Biochemist: The target is a predicted ArsR-family transcription repressor from Mycoplasmatota.

Its sequence is: MTNLTTLFKFLSSQSKLKIIIHLYMCSKAECDVQTLCSLFNIRQANLSKHLSVLRSANIIKTKTKGIYVYYYINKDFCNKYHELLDLLANQECLQKYVCSCNSDLVHTH

The starting minibinder is: GIPGIAQMIEKVIRKVLKGKSERATNLLIEMLVLMLQEKDYDTLLEALHFYAELFNAKKEFKKLIEMVEVEKQ

Predicted structure:
Amino acid sequence: MTNLTTLFKFLSSQSKLKIIIHLYMCSKAECDVQTLCSLFNIRQANLSKHLSVLRSANIIKTKTKGIYVYYYINKDFCNKYHELLDLLANQECLQKYVCSCNSDLVHTH
Amino acid sequence: GIPGIAQMIEKVIRKVLKGKSERATNLLIEMLVLMLQEKDYDTLLEALHFYAELFNAKKEFKKLIEMVEVEKQ
């Protein structure tokens, strides 16, 4: 119940929404923190705080490959909110956060 | 009042998102109305300003924002 209110605050926050949109639109759906820092031109401490709260809200998950932690969107979150995320992702100011991770560099709509 | 603001939220969002996904439109309306019902006017105003800019629709949101500002007082 409080999770729904917290989710909505994140979807109305540019700093958190751009992370959500990137991970949602990424064809590989996995990004390490260094890649995300470069994409958003943001200090790692600030990015880590955003990722922590998004993970605590079950919007994103982690996996470990060697010494690296990769972040990806939660499937259950996508299944419930994909139509809203699609609408938001199509906005011009958010298109620059569409994935450039490691195979499909362009999401055009 | 709160019921009047809720009606205006629906009217503005349906106008701005006309022709877009009905489910996405309904989800956004529901989320904004939830903030209103919880009387979290600061968060609601931040969201309204954010979406007004995101949808390039500041004109359409102007009256709604003013109504929420009055209710916050």

All structures and binding effects discussed here are computed, not measured.

What happens when the binder's tyrosine 51, in helix 3, changes to isoleucine?

Structural biologist: Predicted affinity falls. Tyr51 rests against the target's Phe8 and Ser12 and hydrogen-bonds to the backbone of its Leu11. Isoleucine keeps only the Phe8 contact, probably because it has neither the ring's reach nor its hydroxyl.

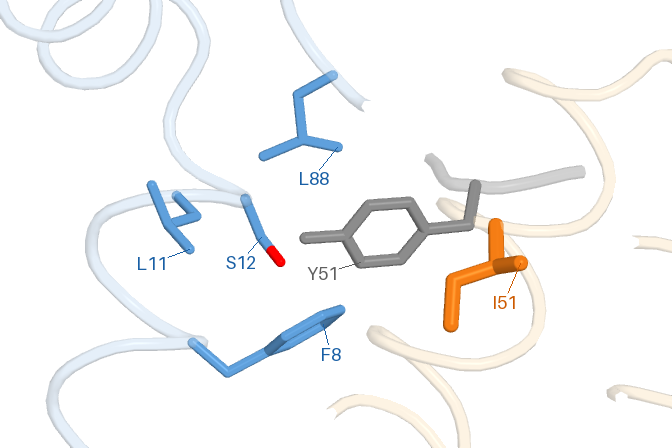
Tyrosine 51 to isoleucine, with the old side chain in gray, the new one in orange, and target residues Phe8, Leu11, Ser12 and Leu88 in blue. Throughout, dashed lines are the polar contacts of just the one model drawn; the description keeps to bonds found in a majority of the models.

Biochemist: What about methionine 31 to isoleucine, in the binder's helix 2?

Structural biologist: That brings a large predicted loss. The flexible Met31 lies across a hydrophobic patch formed by the target's Leu7, Phe8, Leu11, Tyr81 and Leu84. Isoleucine, which is shorter and branches next to the backbone, reaches just Phe8. The binder's Tyr51 also loses touch with target Ser12.

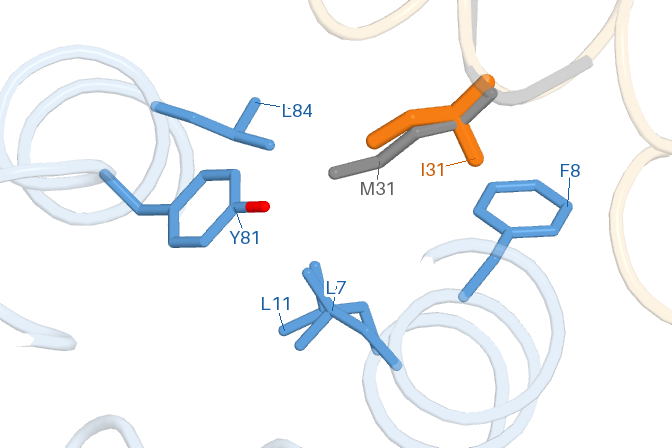
Methionine 31 to isoleucine, with target residues Leu7, Phe8, Leu11, Tyr81 and Leu84.

Biochemist: In the same helix, how does alanine 24 to tyrosine fare?

Structural biologist: It comes out far behind in the prediction. The methyl group of Ala24 sits against the target's Glu83, Leu84 and Leu87. The tyrosine variant cannot be placed reliably on the target, so its contacts are unknown, but the ring may simply have no room.

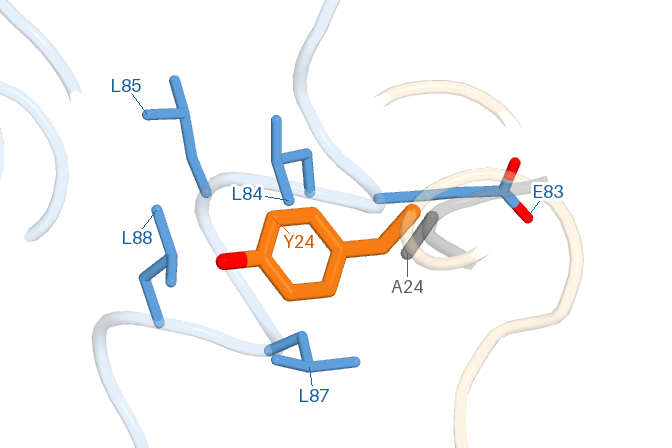
Alanine 24 to tyrosine, laid onto the earlier design's pose, with target residues including Glu83, Leu84 and Leu87.

Biochemist: And alanine 24 to valine?

Structural biologist: The result is a predicted loss. Valine meets the same target residues as alanine, but the binder's Arg23 no longer packs against target Glu83, and its Met31 loses target Leu11 and Leu84. The added bulk seems to disturb how the helix settles.

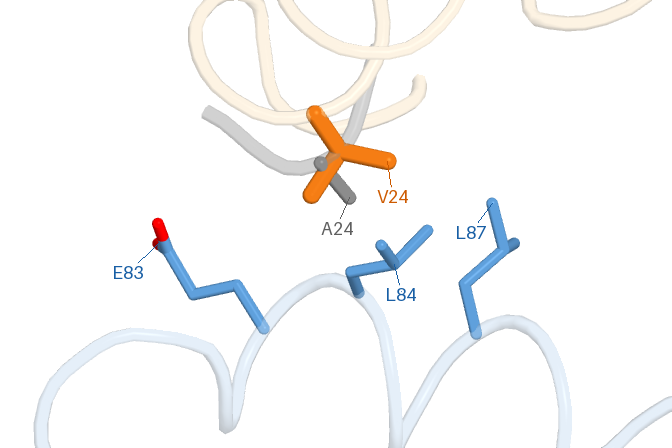
Alanine 24 to valine, with target residues Glu83, Leu84 and Leu87.

Biochemist: Back in helix 3, what does tyrosine 51 to asparagine do?

Structural biologist: Predicted affinity falls sharply, and no dependable arrangement of the complex emerges. Asparagine can form hydrogen bonds, but it is presumably too short and polar to cover the target's Phe8 while reaching the Leu11 backbone, as tyrosine does.

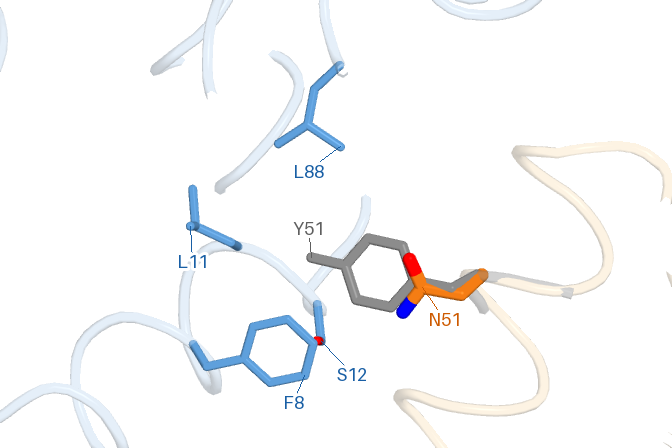
Tyrosine 51 to asparagine, with target residues Phe8, Leu11, Ser12 and Leu88.

Biochemist: How does methionine 31 to leucine compare with the best design so far?

Structural biologist: It is about level in the prediction, so methionine stays. Of methionine's partners, leucine retains only target Phe8, and the hydrogen bond from binder Glu38 to target Thr5 disappears. Isoleucine's contacts shrink in the same way at a large cost, so contacts don't explain the difference. Leucine, branching farther from the backbone, may suit this helical position better.

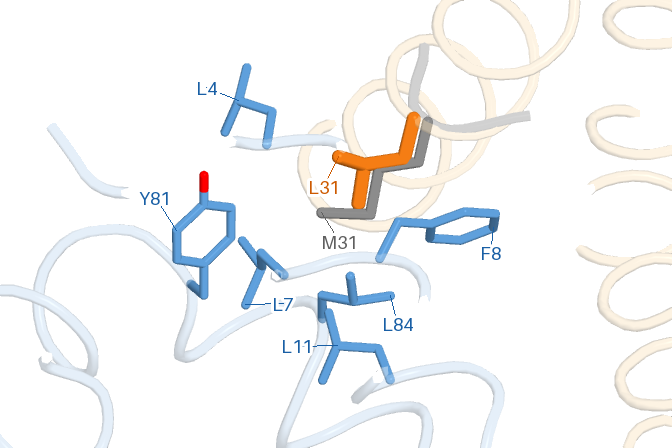
Methionine 31 to leucine, with target residues including Leu7, Phe8, Leu11, Tyr81 and Leu84.

Biochemist: What comes of swapping tyrosine 51 to valine?

Structural biologist: A large predicted loss. Valine still touches the target's Phe8 but gives up Ser12 and the bond to the Leu11 backbone. Binder Met31 also loses target Leu11, and binder Phe50 loses target Gln14. Being smaller than isoleucine, valine plausibly leaves more of the ring's space empty.

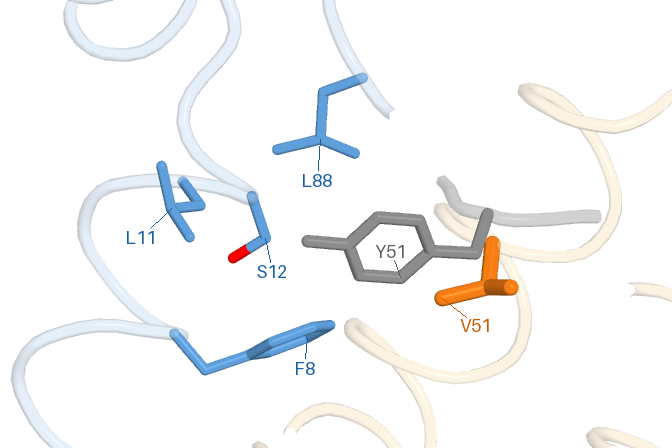
Tyrosine 51 to valine, with target residues Phe8, Leu11, Ser12 and Leu88.

Biochemist: And methionine 31 to tryptophan?

Structural biologist: This variant comes out behind in the prediction. Tryptophan keeps the target's Leu7, Phe8, Leu11 and Leu84, missing only Tyr81. It touches more of the patch than leucine yet fares worse, which suggests that shape matters more than coverage and that the rigid rings fit awkwardly.

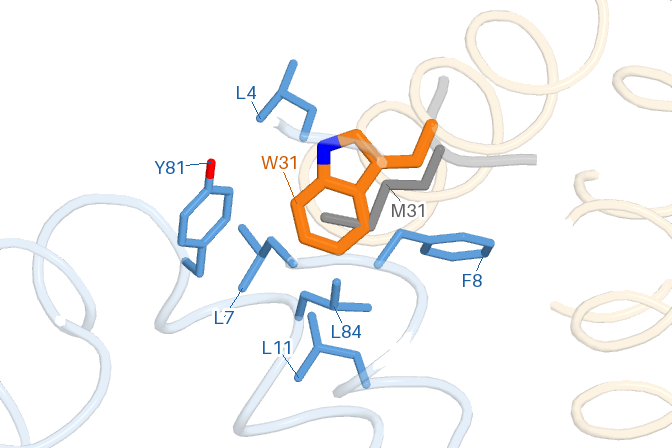
Methionine 31 to tryptophan, with target residues including Leu7, Phe8, Leu11, Tyr81 and Leu84.

Biochemist: Where does alanine 24 to leucine land?

Structural biologist: Far behind in the prediction. As with tyrosine, there is no trustworthy pose to compare with alanine's fit against target Glu83, Leu84 and Leu87. Leucine is hydrophobic and comfortable in helices, so size is the likely problem.

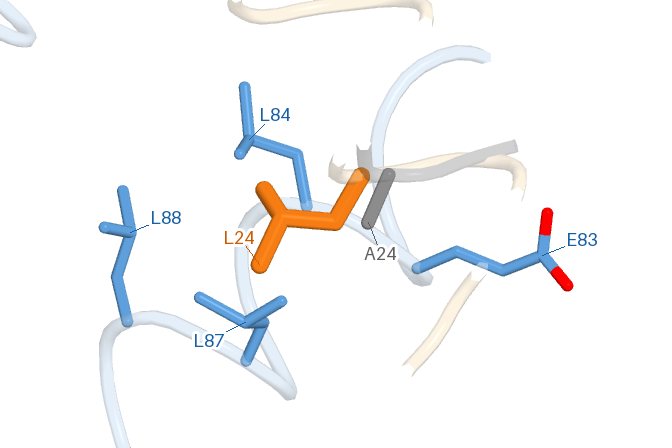
Alanine 24 to leucine, laid onto the earlier design's pose, with target residues Glu83, Leu84, Leu87 and Leu88.

Biochemist: What about leucine 54 to serine, in the binder's helix 3?

Structural biologist: Predicted affinity falls. Leu54 leans on the target's Gln91 and Leu94, whereas serine only grazes those residues and Cys93. Binder Phe50 picks up target Leu94, but both it and Tyr51 lose target Ser12, and binder Thr43 loses target Lys9. A small polar group probably cannot replace leucine's nonpolar surface.

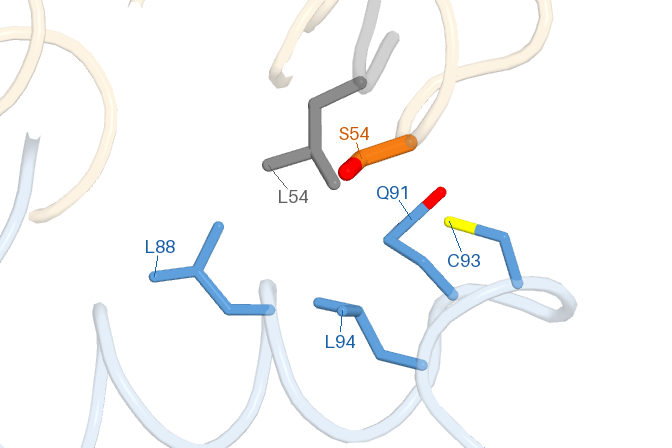
Leucine 54 to serine, with target residues Leu88, Gln91, Cys93 and Leu94.

Biochemist: How does alanine 24 to threonine do?

Structural biologist: It gives a predicted loss. Threonine holds on to the target's Leu84 and Leu87 but not Glu83. The pattern suggests a tight space: valine and threonine, a little larger than alanine, carry a cost, and the bulkier leucine and tyrosine a much greater one.

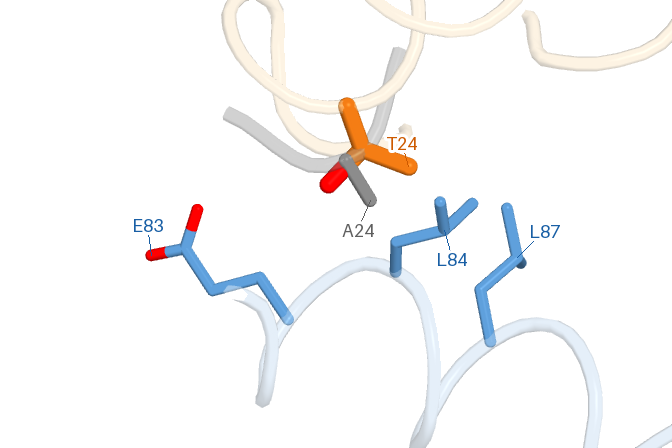
Alanine 24 to threonine, with target residues Glu83, Leu84 and Leu87.

Biochemist: And tyrosine 51 to methionine?

Structural biologist: That comes out behind in the prediction. Methionine preserves the contact with target Phe8, but not the one with Ser12 or the bond to Leu11. Elsewhere, binder Leu28 gains target Leu84 and binder Glu30 gains target Leu4, while binder Met31 loses target Leu11 and binder Glu38 loses its bond to target Thr5. Hydrophobic length alone apparently cannot stand in for tyrosine.

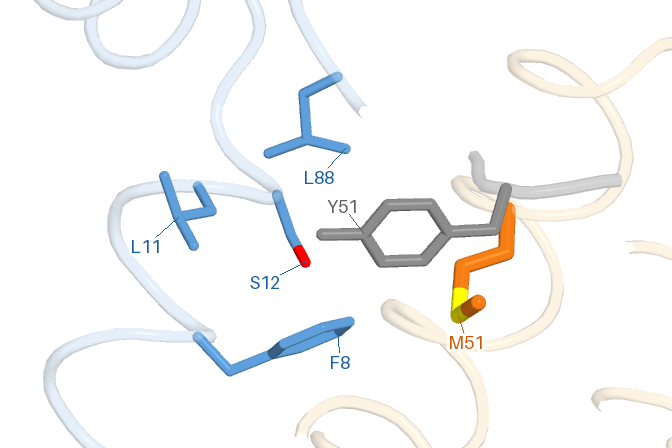
Tyrosine 51 to methionine, with target residues Phe8, Leu11, Ser12 and Leu88.

Biochemist: What is the effect of tyrosine 51 to arginine?

Structural biologist: Predicted affinity falls steeply. Arginine does hydrogen-bond to the target's Leu11 backbone, and binder Glu38 adds packing against target Thr5, but tyrosine's contacts with Phe8 and Ser12 are gone. The bond by itself appears insufficient, and a charge may be poorly tolerated beside this hydrophobic surface.

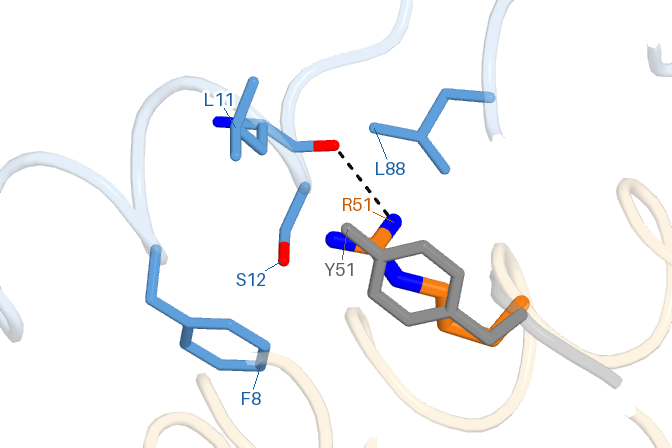
Tyrosine 51 to arginine, with target residues Phe8, Leu11, Ser12 and Leu88.

Biochemist: Also in helix 3, how does alanine 47 to glycine fare?

Structural biologist: Predicted affinity rises, making this the best design so far, and Gly47 is carried forward. Alanine only brushes target Ser12, and glycine lightly touches Phe8 and Ser12. Binder Thr43 gains target Phe8 and binder Glu30 gains target Leu4, though binder Met31 loses target Leu11 and Leu84, and Glu38 loses its bond to target Thr5. Glycine usually destabilizes helices, but removing the methyl may let this one settle closer. The mixed contact changes leave the cause uncertain.

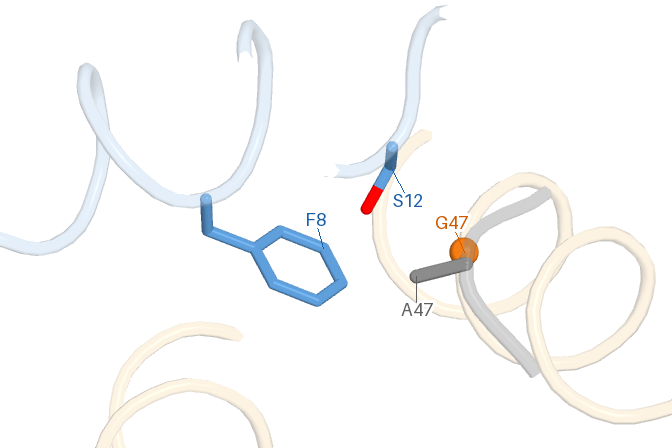
Alanine 47 to glycine, with target residues Phe8 and Ser12.

Biochemist: With Gly47 in place, what about methionine 35 to threonine, in helix 2?

Structural biologist: It comes out ahead in the prediction, and Thr35 is kept too. Before the swap, Met35 contacts the target's Thr5 and Phe8, while threonine touches only Phe8. Binder Glu38 recovers its bond to target Thr5, Met31 regains target Leu11, and binder Leu27 reaches target Leu4, although the salt bridge from binder Arg23 to target Glu83 is lost. The shorter side chain may give its neighbors room to approach.

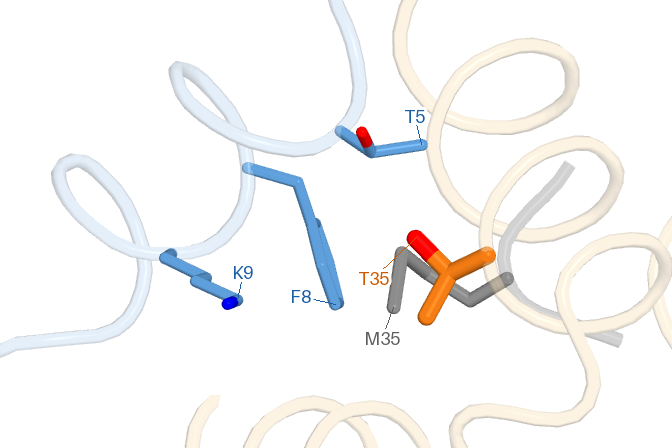
Methionine 35 to threonine, with target residues Thr5, Phe8 and Lys9.

Biochemist: On that design, what does phenylalanine 50 to leucine do in helix 3?

Structural biologist: Predicted affinity is essentially unchanged, so Phe50 stays. The ring lies against the target's Ser12, Gln14 and Leu17, and leucine keeps all but Leu17. Binder Tyr51 trades packing against target Ser12 for Leu11 and Leu88, binder Glu46 picks up Ser12, and binder Leu54 loses target Gln91. These shifts may roughly cancel.

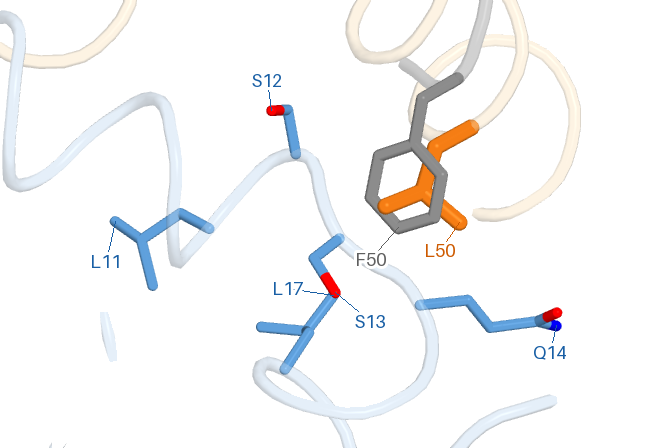
Phenylalanine 50 to leucine, with target residues including Ser12, Gln14 and Leu17.

Biochemist: Which design is best overall?

Structural biologist: The one combining alanine 47 to glycine with methionine 35 to threonine. It comes out far ahead of the start in the prediction, and its interface is modelled with confidence.

Its sequence is: GIPGIAQMIEKVIRKVLKGKSERATNLLIEMLVLTLQEKDYDTLLEGLHFYAELFNAKKEFKKLIEMVEVEKQ

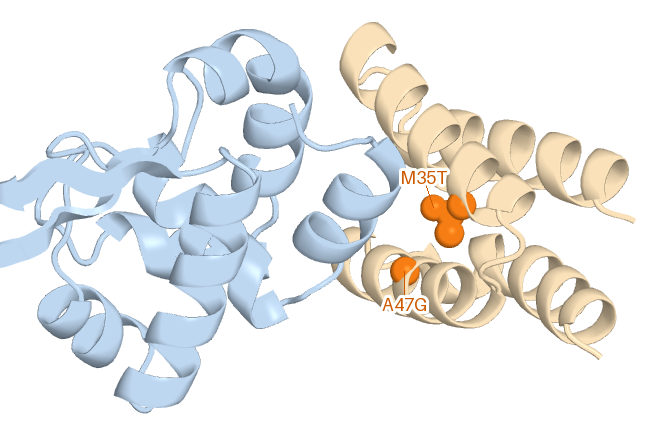
The whole final complex, with the target in pale blue, the binder in pale orange, and the changed residues Thr35 and Gly47 as orange spheres.

Biochemist: So what does this target want from a binder?

Structural biologist: The predictions favor a largely hydrophobic face on helices 2 and 3. The binder's Met31, Leu32, Thr35, Thr43 and Tyr51 surround target Phe8, while its Ala24, Leu27, Leu54 and Phe55 cover the target's surface from Tyr81 to Leu94. Binder Glu38 hydrogen-bonds to target Thr5 and binder Asp40 forms a salt bridge with target Lys9, though no swap tests either directly.

At binder position 51 they favor tyrosine, which combines ring packing with a hydrogen bond to the target's backbone. They also favor alanine at 24, methionine or leucine at 31, leucine over serine at 54, and the smaller threonine and glycine at 35 and 47. Position 50 accepts phenylalanine or leucine.

The changes they argue against are enlarging Ala24, putting isoleucine or tryptophan at 31, trimming Leu54 to a small polar residue, and replacing Tyr51 with a side chain that does only part of its job.